Side-chain changes in a minibinder against the ribonuclease P protein component

The target was the ribonuclease P protein component from Nitrosomonadales.

Target sequence: MQTLVMLKKTDEFSSVFSFRKRISSHFFVVHYRPSLSPSMRVGFVVAKKVAKHAVERNYMRRVLREVCRHGLTVSLTADVVIQVQKKFIKQDFSQVNQELNVILNKIQKKLNGE

Starting binder sequence: DDDEMTEEQQFSFFRGMQETMAEPPPTRREARAAFERLAENSPPELRPLYKRAAERVKELFFPGQSDNQ

Predicted starting complex, target first:
Amino acid sequence: MQTLVMLKKTDEFSSVFSFRKRISSHFFVVHYRPSLSPSMRVGFVVAKKVAKHAVERNYMRRVLREVCRHGLTVSLTADVVIQVQKKFIKQDFSQVNQELNVILNKIQKKLNGE
Amino acid sequence: DDDEMTEEQQFSFFRGMQETMAEPPPTRREARAAFERLAENSPPELRPLYKRAAERVKELFFPGQSDNQ
């Protein structure tokens, strides 16, 4: 079992953004770069225009933490910012999990030279 | 140092970068200038975050970067 490491600092978010790589899906835009640490580090960006109530945004962050801790089929050494572009709810979980796994597999291949 | 951002700050900080840095990755000099401009044009609560980012630009990774001395 792996402890999830969160991006929280300005230089961490700046570093991912400055790499200028991203992959989009229905719910997400996922920005990424090669990791400067031995583990995946992840940040979540959820706008008020996506979900105006804080409880909704907190729910989505909680789901993303669970998927990143337990739901991924790939081990990835990258810094990743997951930007939510459309609100998701409990019934969307299977699609959320699938979309993130597809994106992170693509990131792994790109960082490994495929 | 207390430079961890709240979730609202993370969104606002990241969105400001997206709106301002639309071109391919800049040099460290260009990145510092962009963060200084963001600081000048941002609400007071975000200014320290962008000034911090400008100060730390040498720690950022840019594909194809040149290291301006």
């Amino acid at each position: 079992m792996q402890t999830l490491v969160m991006l929280k600092k300005t230089d961490e978010f700046s570093s991912v953004f400055s790499f200028r790589k991203r992959i989009s899906s229905h719910f997400f835009v996922v920005h990424y770069r090669p990791s400067l640490s031995p583990s995946m580090r992840v940040g979540f960006v959820v706008a008020k225009k996506v979900a105006k109530h804080a409880v909704e945004r907190n729910y989505m962050r909680r789901v993303l933490r669970e998927v990143c801790r337990h739901g991924l089929t790939v081990s990835l050494t990258a810094d990743v910012v997951i930007q939510v572009q459309k609100k998701f709810i409990k019934q969307d979980f299977s699609q959320v999990n699938q979309e993130l796994n597809v994106i992170l597999n693509k990131i792994q291949k790109k960082l490994n030279g495929e | 140092d207390d430079d961890e951002m709240t979730e609202e700050q993370q969104f606002s900080f990241f969105r400001g970068m997206q709106e301002t840095m639309a071109e391919p990755p800049p040099t460290r000099r260009e990145a510092r200038a962009a963060f200084e401009r963001l600081a000048e044009n941002s609400p007071p609560e975000l200014r320290p975050l962008y000034k911090r980012a400008a100060e730390r630009v040498k720690e950022l990774f840019f594909p194809g970067q040149s290291d301006n001395q």

All structures and outcomes described here were predicted by a model rather than measured, and real binding may differ.

1. The first change was Phe61→Leu, in the binder's third helix, where the phenylalanine only grazed target Ser18. The predicted interface after this change was much less stable, and the starting sequence remained the working design. The variant could not be placed reliably on the target. So light a contact does not explain the loss, although the ring may have supported the binder's own fold.

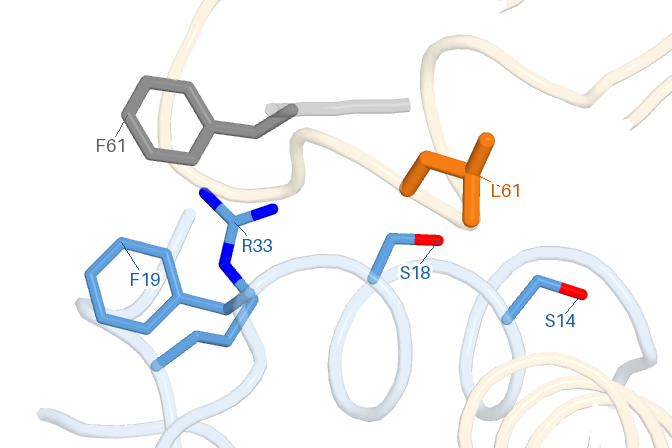
Phe61→Leu laid onto the earlier pose, with the old side chain in gray, the new one in orange and target Ser14, Ser18, Phe19 and Arg33 in blue. These views use one predicted model apiece and draw its polar contacts as dashes; some don't hold up in repeat predictions, and the text doesn't count them.

2. Glu4→Gln altered a residue in the binder's opening loop that lay against target Lys8 and Lys9. The change neither helped nor hurt predicted binding appreciably and was not kept. Glutamine retained only the contact with Lys9, which suggests that a negative charge here contributed little despite the neighboring lysines.

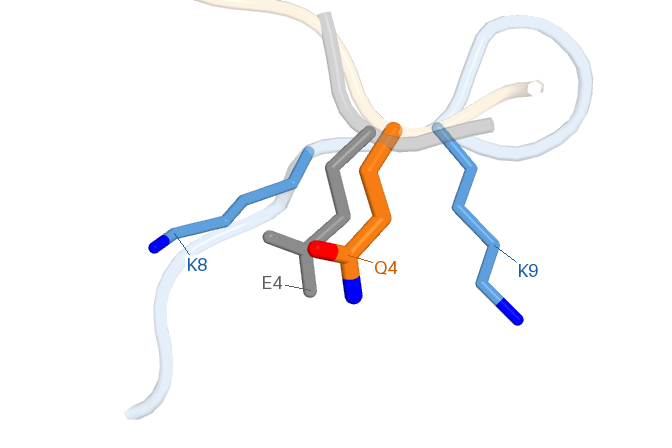
Glu4→Gln beside target Lys8 and Lys9.

3. Arg56→Glu reversed the charge of a third-helix residue that formed a salt bridge with target Asp11. In the model, this seemed highly unfavorable to binding. No dependable bound arrangement emerged, probably because an attraction between opposite charges had become a repulsion between carboxylates.

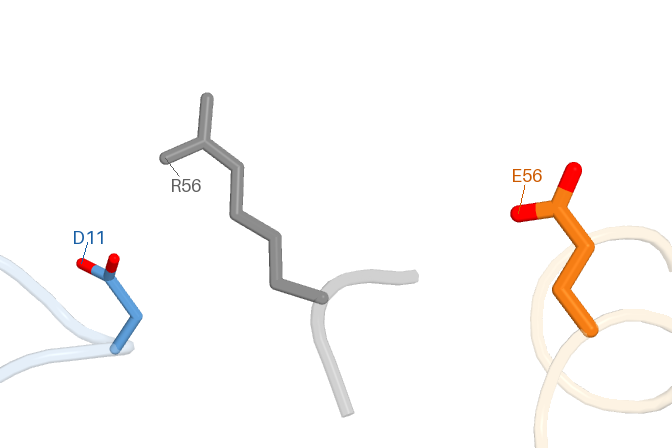
Arg56→Glu superimposed on the earlier pose, with target Asp11.

4. Ala22→Tyr enlarged a binder loop residue that made marginal contact with target Arg20. Introducing it lowered the predicted affinity. The binder sat differently on the target, and the tyrosine found no lasting partner there. The large ring may have been hard to accommodate in the original arrangement.

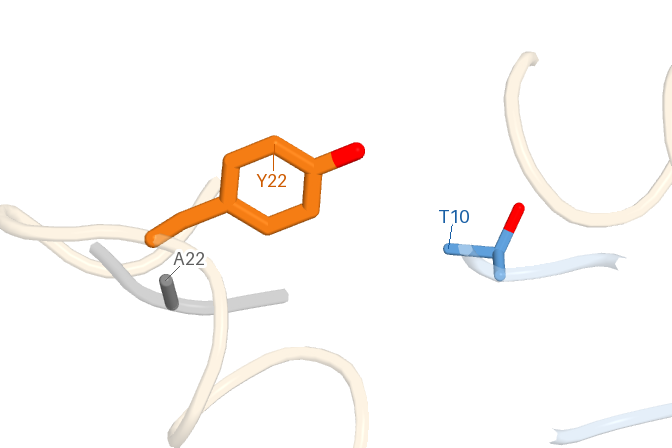
Ala22→Tyr with the old binder laid onto the new pose, showing target Thr10.

5. Leu49→Arg put a charge in the third helix, where leucine rested against target Thr10. The working design was predicted to remain by far the better binder. The variant's position on the target was uncertain. A long, charged side chain was presumably a poor substitute for compact nonpolar packing, whether against the threonine or within the binder.

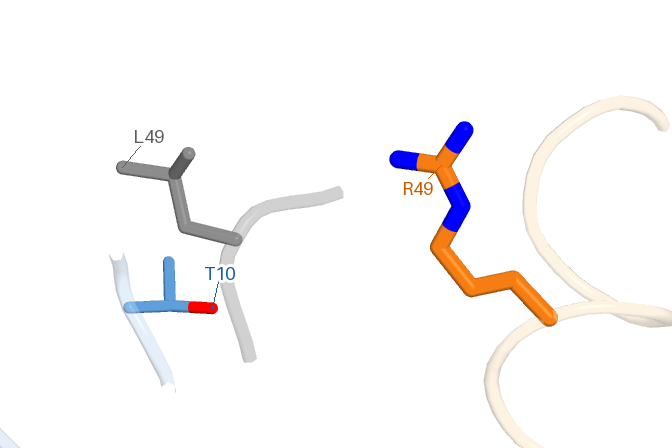
Leu49→Arg overlaid on the earlier pose, with target Thr10.

6. Phe11→His exchanged one ring for another in the binder's first helix, where phenylalanine touched target Val45 and Ala47. The modelled interface was far less stable afterward, with no convincing placement of the binder. Histidine is smaller and more polar, and it may have surrendered nonpolar contact without supplying a useful polar interaction in return.

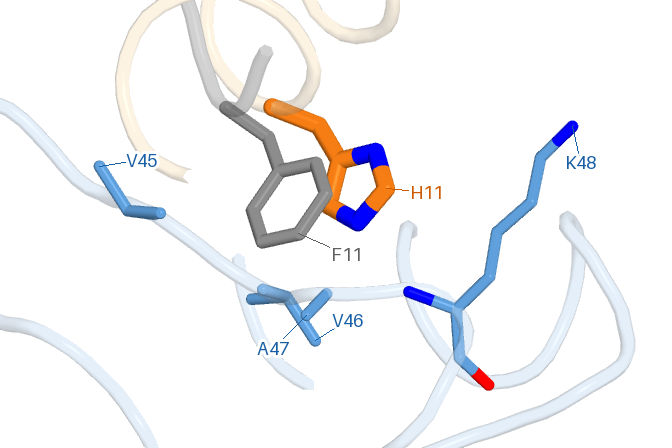
Phe11→His near target Val45, Val46, Ala47 and Lys48.

7. Thr20→Val replaced a hydroxyl with a methyl group at a first-helix position that had no consistent contact with the target. The change helped predicted binding, and this variant became the working design. Valine made no steady contact either. Elsewhere, binder Phe13 reached target Ser14 and binder Arg56 gained a hydrogen bond to target Thr10, while binder Leu49 lost its contact with that threonine. The benefit was probably indirect, perhaps through altered packing of the binder's helices.

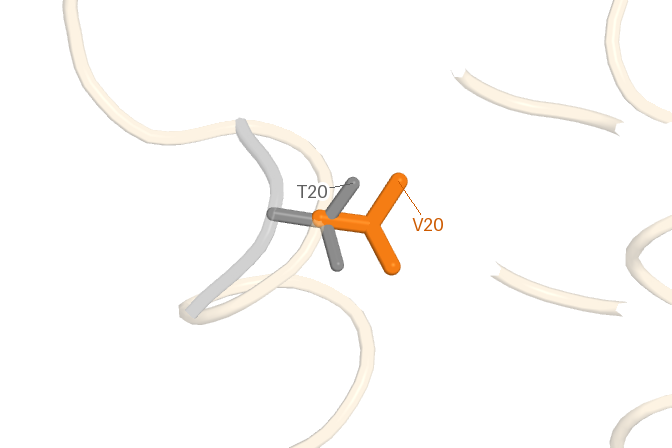
Thr20→Val, with no target residue near enough to be drawn.

8. Phe13→Thr removed a ring from the binder's first helix that lay against target Thr10, Phe13 and Ser14. Placed in the working design, it was predicted to be strongly unfavorable to binding. The model gave no trustworthy complex. Threonine was probably too short to cover this face of the target helix, and its branched side chain also tends to suit helices poorly.

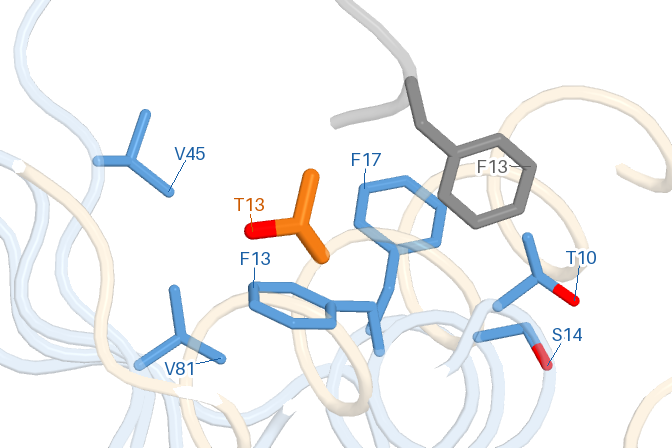
Binder Phe13→Thr laid onto the earlier pose, with target residues including Thr10, Phe13, Ser14 and Phe17.

9. Asp3→Trp changed a residue in the opening loop that only brushed target Lys8, Lys9 and Thr10. Introducing it reduced the expected affinity. Tryptophan touched the same residues just as lightly. Binder Asp2 gained contact with target Lys9 and hydrogen bonding to Thr10, but binder Phe13 lost target Ser14, and binder Arg56 lost its hydrogen bond to target Thr10. The ring apparently shifted the interface without finding a pocket of its own.

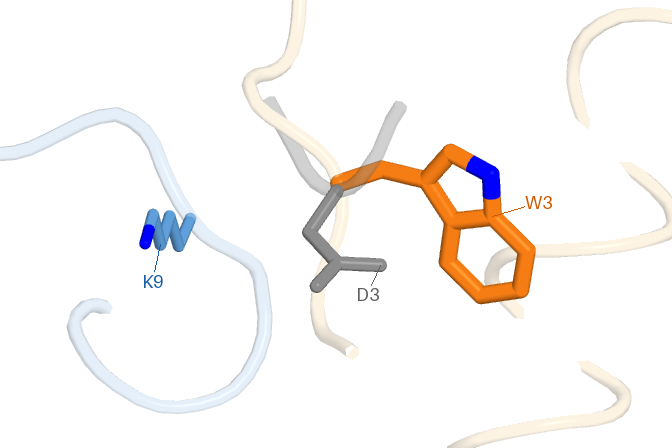
Asp3→Trp beside target Lys9.

10. Phe11→Asp put a small acid in place of the binder ring that now contacted target Val45, Val46 and Ala47. The variant was predicted to outperform the working design and replaced it. Aspartate stayed against Val45 and Val46, formed a hydrogen bond to the Val46 backbone and made a salt bridge with target Arg61. Binder Phe14 also gained contact with target Gln83. A site that looked nonpolar thus offered a backbone partner and a positive charge, which a carboxylate could probably exploit better than histidine had.

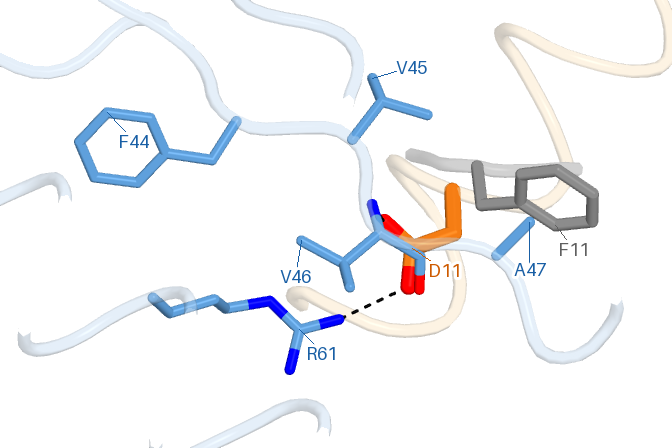
Phe11→Asp among target Phe44, Val45, Val46, Ala47 and Arg61.

11. Met21→Tyr altered the end of the first helix, where methionine leaned on target Phe17 and its backbone formed a hydrogen bond with target Arg20. The resulting interface was computed to be much less stable. Tyrosine kept both interactions and added target Ser18, and new salt bridges appeared elsewhere. However, binder Phe14 lost target Phe13 and Val81, and binder Gln18 lost its hydrogen bond to target Gln83. The rigid ring may have pushed the helix away from its central contacts.

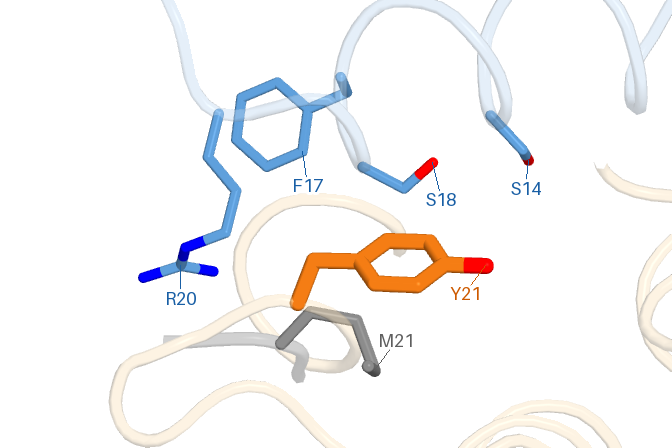
Met21→Tyr with target Ser14, Phe17, Ser18 and Arg20.

12. Leu60→Tyr enlarged a third-helix residue that sat against target Asp11 and Ser14. This change improved binding in the model and was carried forward. Tyrosine kept those contacts, added packing and a hydrogen bond with target Thr10, and bonded to the backbone of target Asp11, while its own backbone bonded to target Ser18. Among other shifts, binder Glu8 gained a salt bridge with target Arg57, and binder Arg56 lost its hydrogen bond to Thr10. A ring tipped with a hydroxyl plausibly suited this polar helix face by providing both coverage and hydrogen bonding.

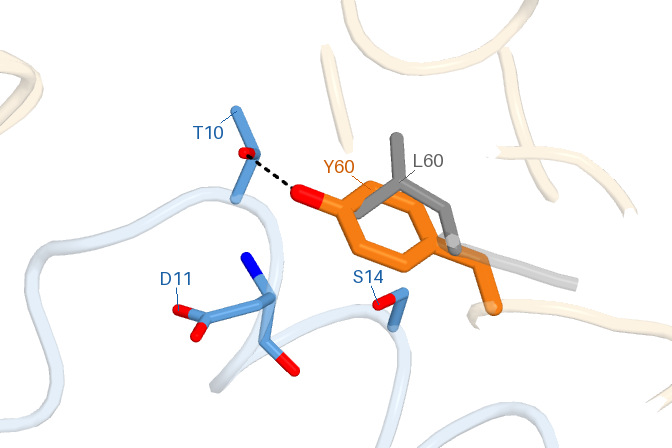
Leu60→Tyr with target Thr10, Asp11 and Ser14.

13. Phe14→Ile changed the first-helix residue that nestled among target Phe13, Phe17, His31, Val45 and Val81. It appeared very unfavorable to predicted binding. Isoleucine no longer reached His31 or Val81. In addition, binder Phe13 and Met17 lost target Phe13, and binder Met21 lost target Phe17. Nonpolar character alone seemed insufficient, as the full ring was probably needed to fill the pocket and seat the helix.

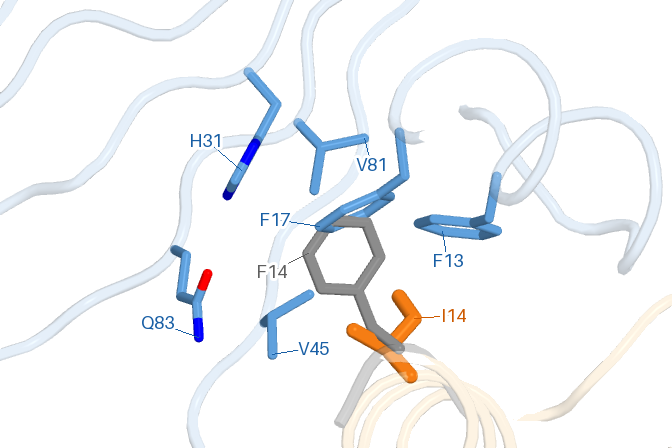
Phe14→Ile among target Phe13, Phe17, His31, Val45, Val81 and Gln83.

14. Met21→Tyr was tried again, now with Tyr60 in the binder and with methionine still contacting target Phe17 and Arg20. Introducing it sharply lowered the computed affinity. Tyrosine again added target Ser18, and binder Glu23 and Arg56 formed salt bridges with target Arg20 and Asp11, respectively. Yet binder Glu8 lost target Arg57, and binder Phe14 once more lost target Phe13 and Val81. The repetition suggests that gains at the edge could not repay disturbed packing at the center.

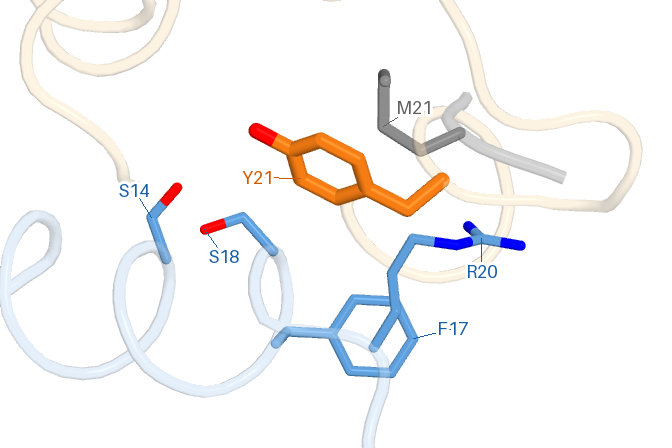
Met21→Tyr near target Ser14, Phe17, Ser18 and Arg20.

15. Asp11→Lys reversed the charge of the binder residue that engaged target Val45, Val46 and Arg61. The working design was expected to bind far better than this variant, for which the model found no reliable placement. Lysine would likely be repelled by Arg61 and could not accept a backbone hydrogen bond. This supported the inference that the site rewarded a carboxylate more than polarity in general.

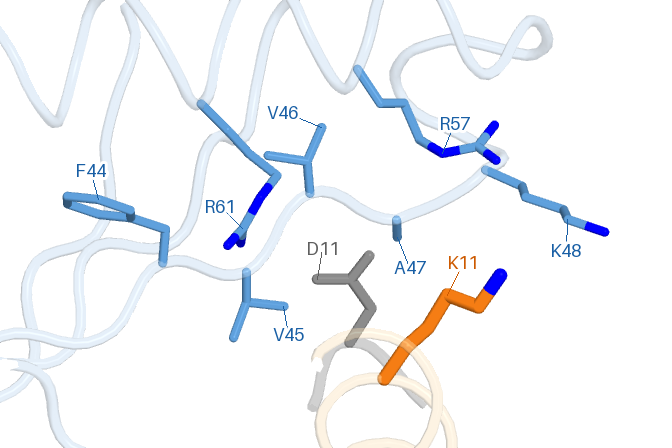
Binder Asp11→Lys with target residues including Val45, Val46, Lys48, Arg57 and Arg61.

16. Tyr60→Gln removed the binder ring that covered target Thr10, Asp11 and Ser14. The predicted interface became far less stable. Glutamine formed a hydrogen bond with target Asp11 and kept both the Ser14 contact and the backbone bond to target Ser18, but it lost Thr10. Since leucine had also fared worse than tyrosine, the position seemed to favor packing and hydrogen bonding together.

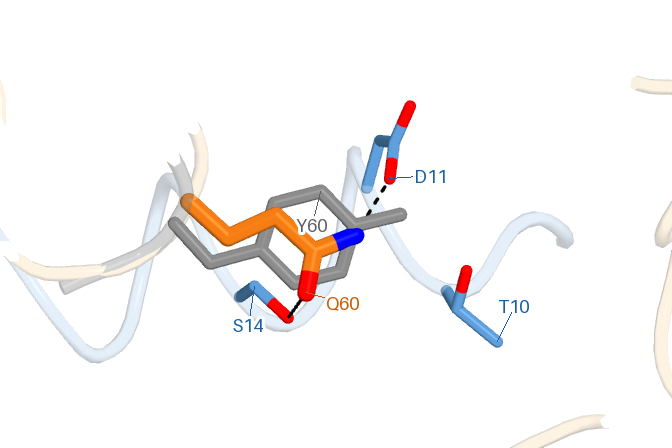
Tyr60→Gln beside target Thr10, Asp11 and Ser14.

17. Arg52→Lys exchanged basic residues at a third-helix position that scarcely reached target Thr10. The change made little difference to modelled binding and was not adopted. Lysine touched Thr10 just as faintly, so preserving the charge at this peripheral position probably left little to disturb.

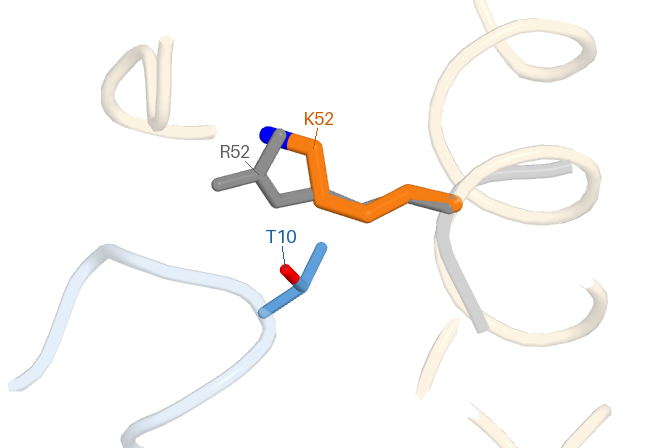
Arg52→Lys near target Thr10.

18. Gln18→Met replaced a first-helix residue that lay against target Phe17 and formed a hydrogen bond with target Gln83. It seemed inconsequential for predicted binding, and glutamine was retained. Methionine contacted both residues without the hydrogen bond, while binder Phe61 lost contact with target Phe17. Packing against Gln83 may have roughly compensated for the missing bond.

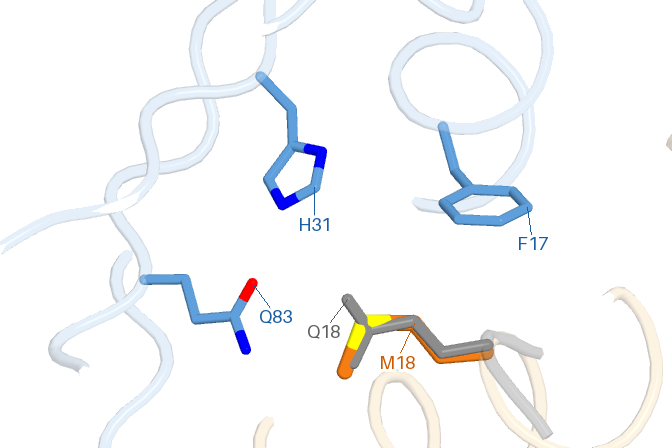
Gln18→Met with target Phe17, His31 and Gln83.

The best design of the series was variant 12, which carried Phe11→Asp/Thr20→Val/Leu60→Tyr and was predicted to bind far better than the starting binder.

Final binder sequence: DDDEMTEEQQDSFFRGMQEVMAEPPPTRREARAAFERLAENSPPELRPLYKRAAERVKEYFFPGQSDNQ

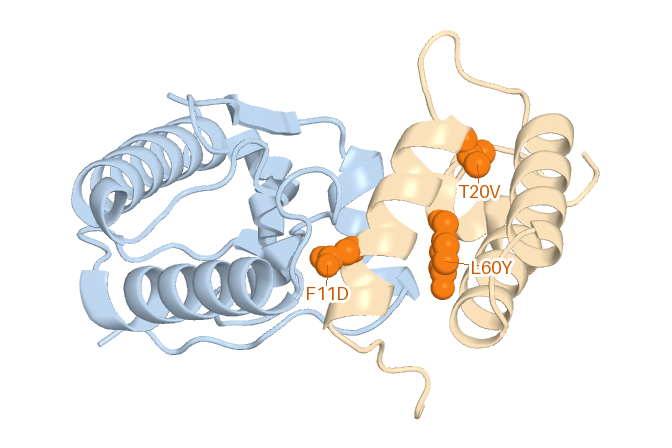
The whole final complex, with the target in pale blue, the binder in pale orange and the side chains that differ from the start as orange spheres.

Taken together, the predictions favored a binder helix with a nonpolar face against target Phe13 and Phe17. Binder positions 13 and 14 did best with phenylalanine, the latter reaching target His31, Val45 and Val81, and position 21 did better with flexible methionine than with tyrosine. Beside this core, the model preferred aspartate at binder position 11, facing target Arg61 and the Val46 backbone, and tyrosine at binder position 60, across target Thr10, Asp11 and Ser14. Valine was favored at binder position 20 despite having no steady target contact, and binder Leu49, Arg56 and Phe61 each fared much better than the one replacement tried.

The predictions argued against shrinking the central rings, placing like charges opposite target Asp11 or Arg61, and adding bulky aromatics at binder positions 3, 21 or 22. They tolerated replacements of similar size at binder positions 4, 18 and 52. Added contacts at the rim were not favored when they came at the cost of the packing around binder Phe14.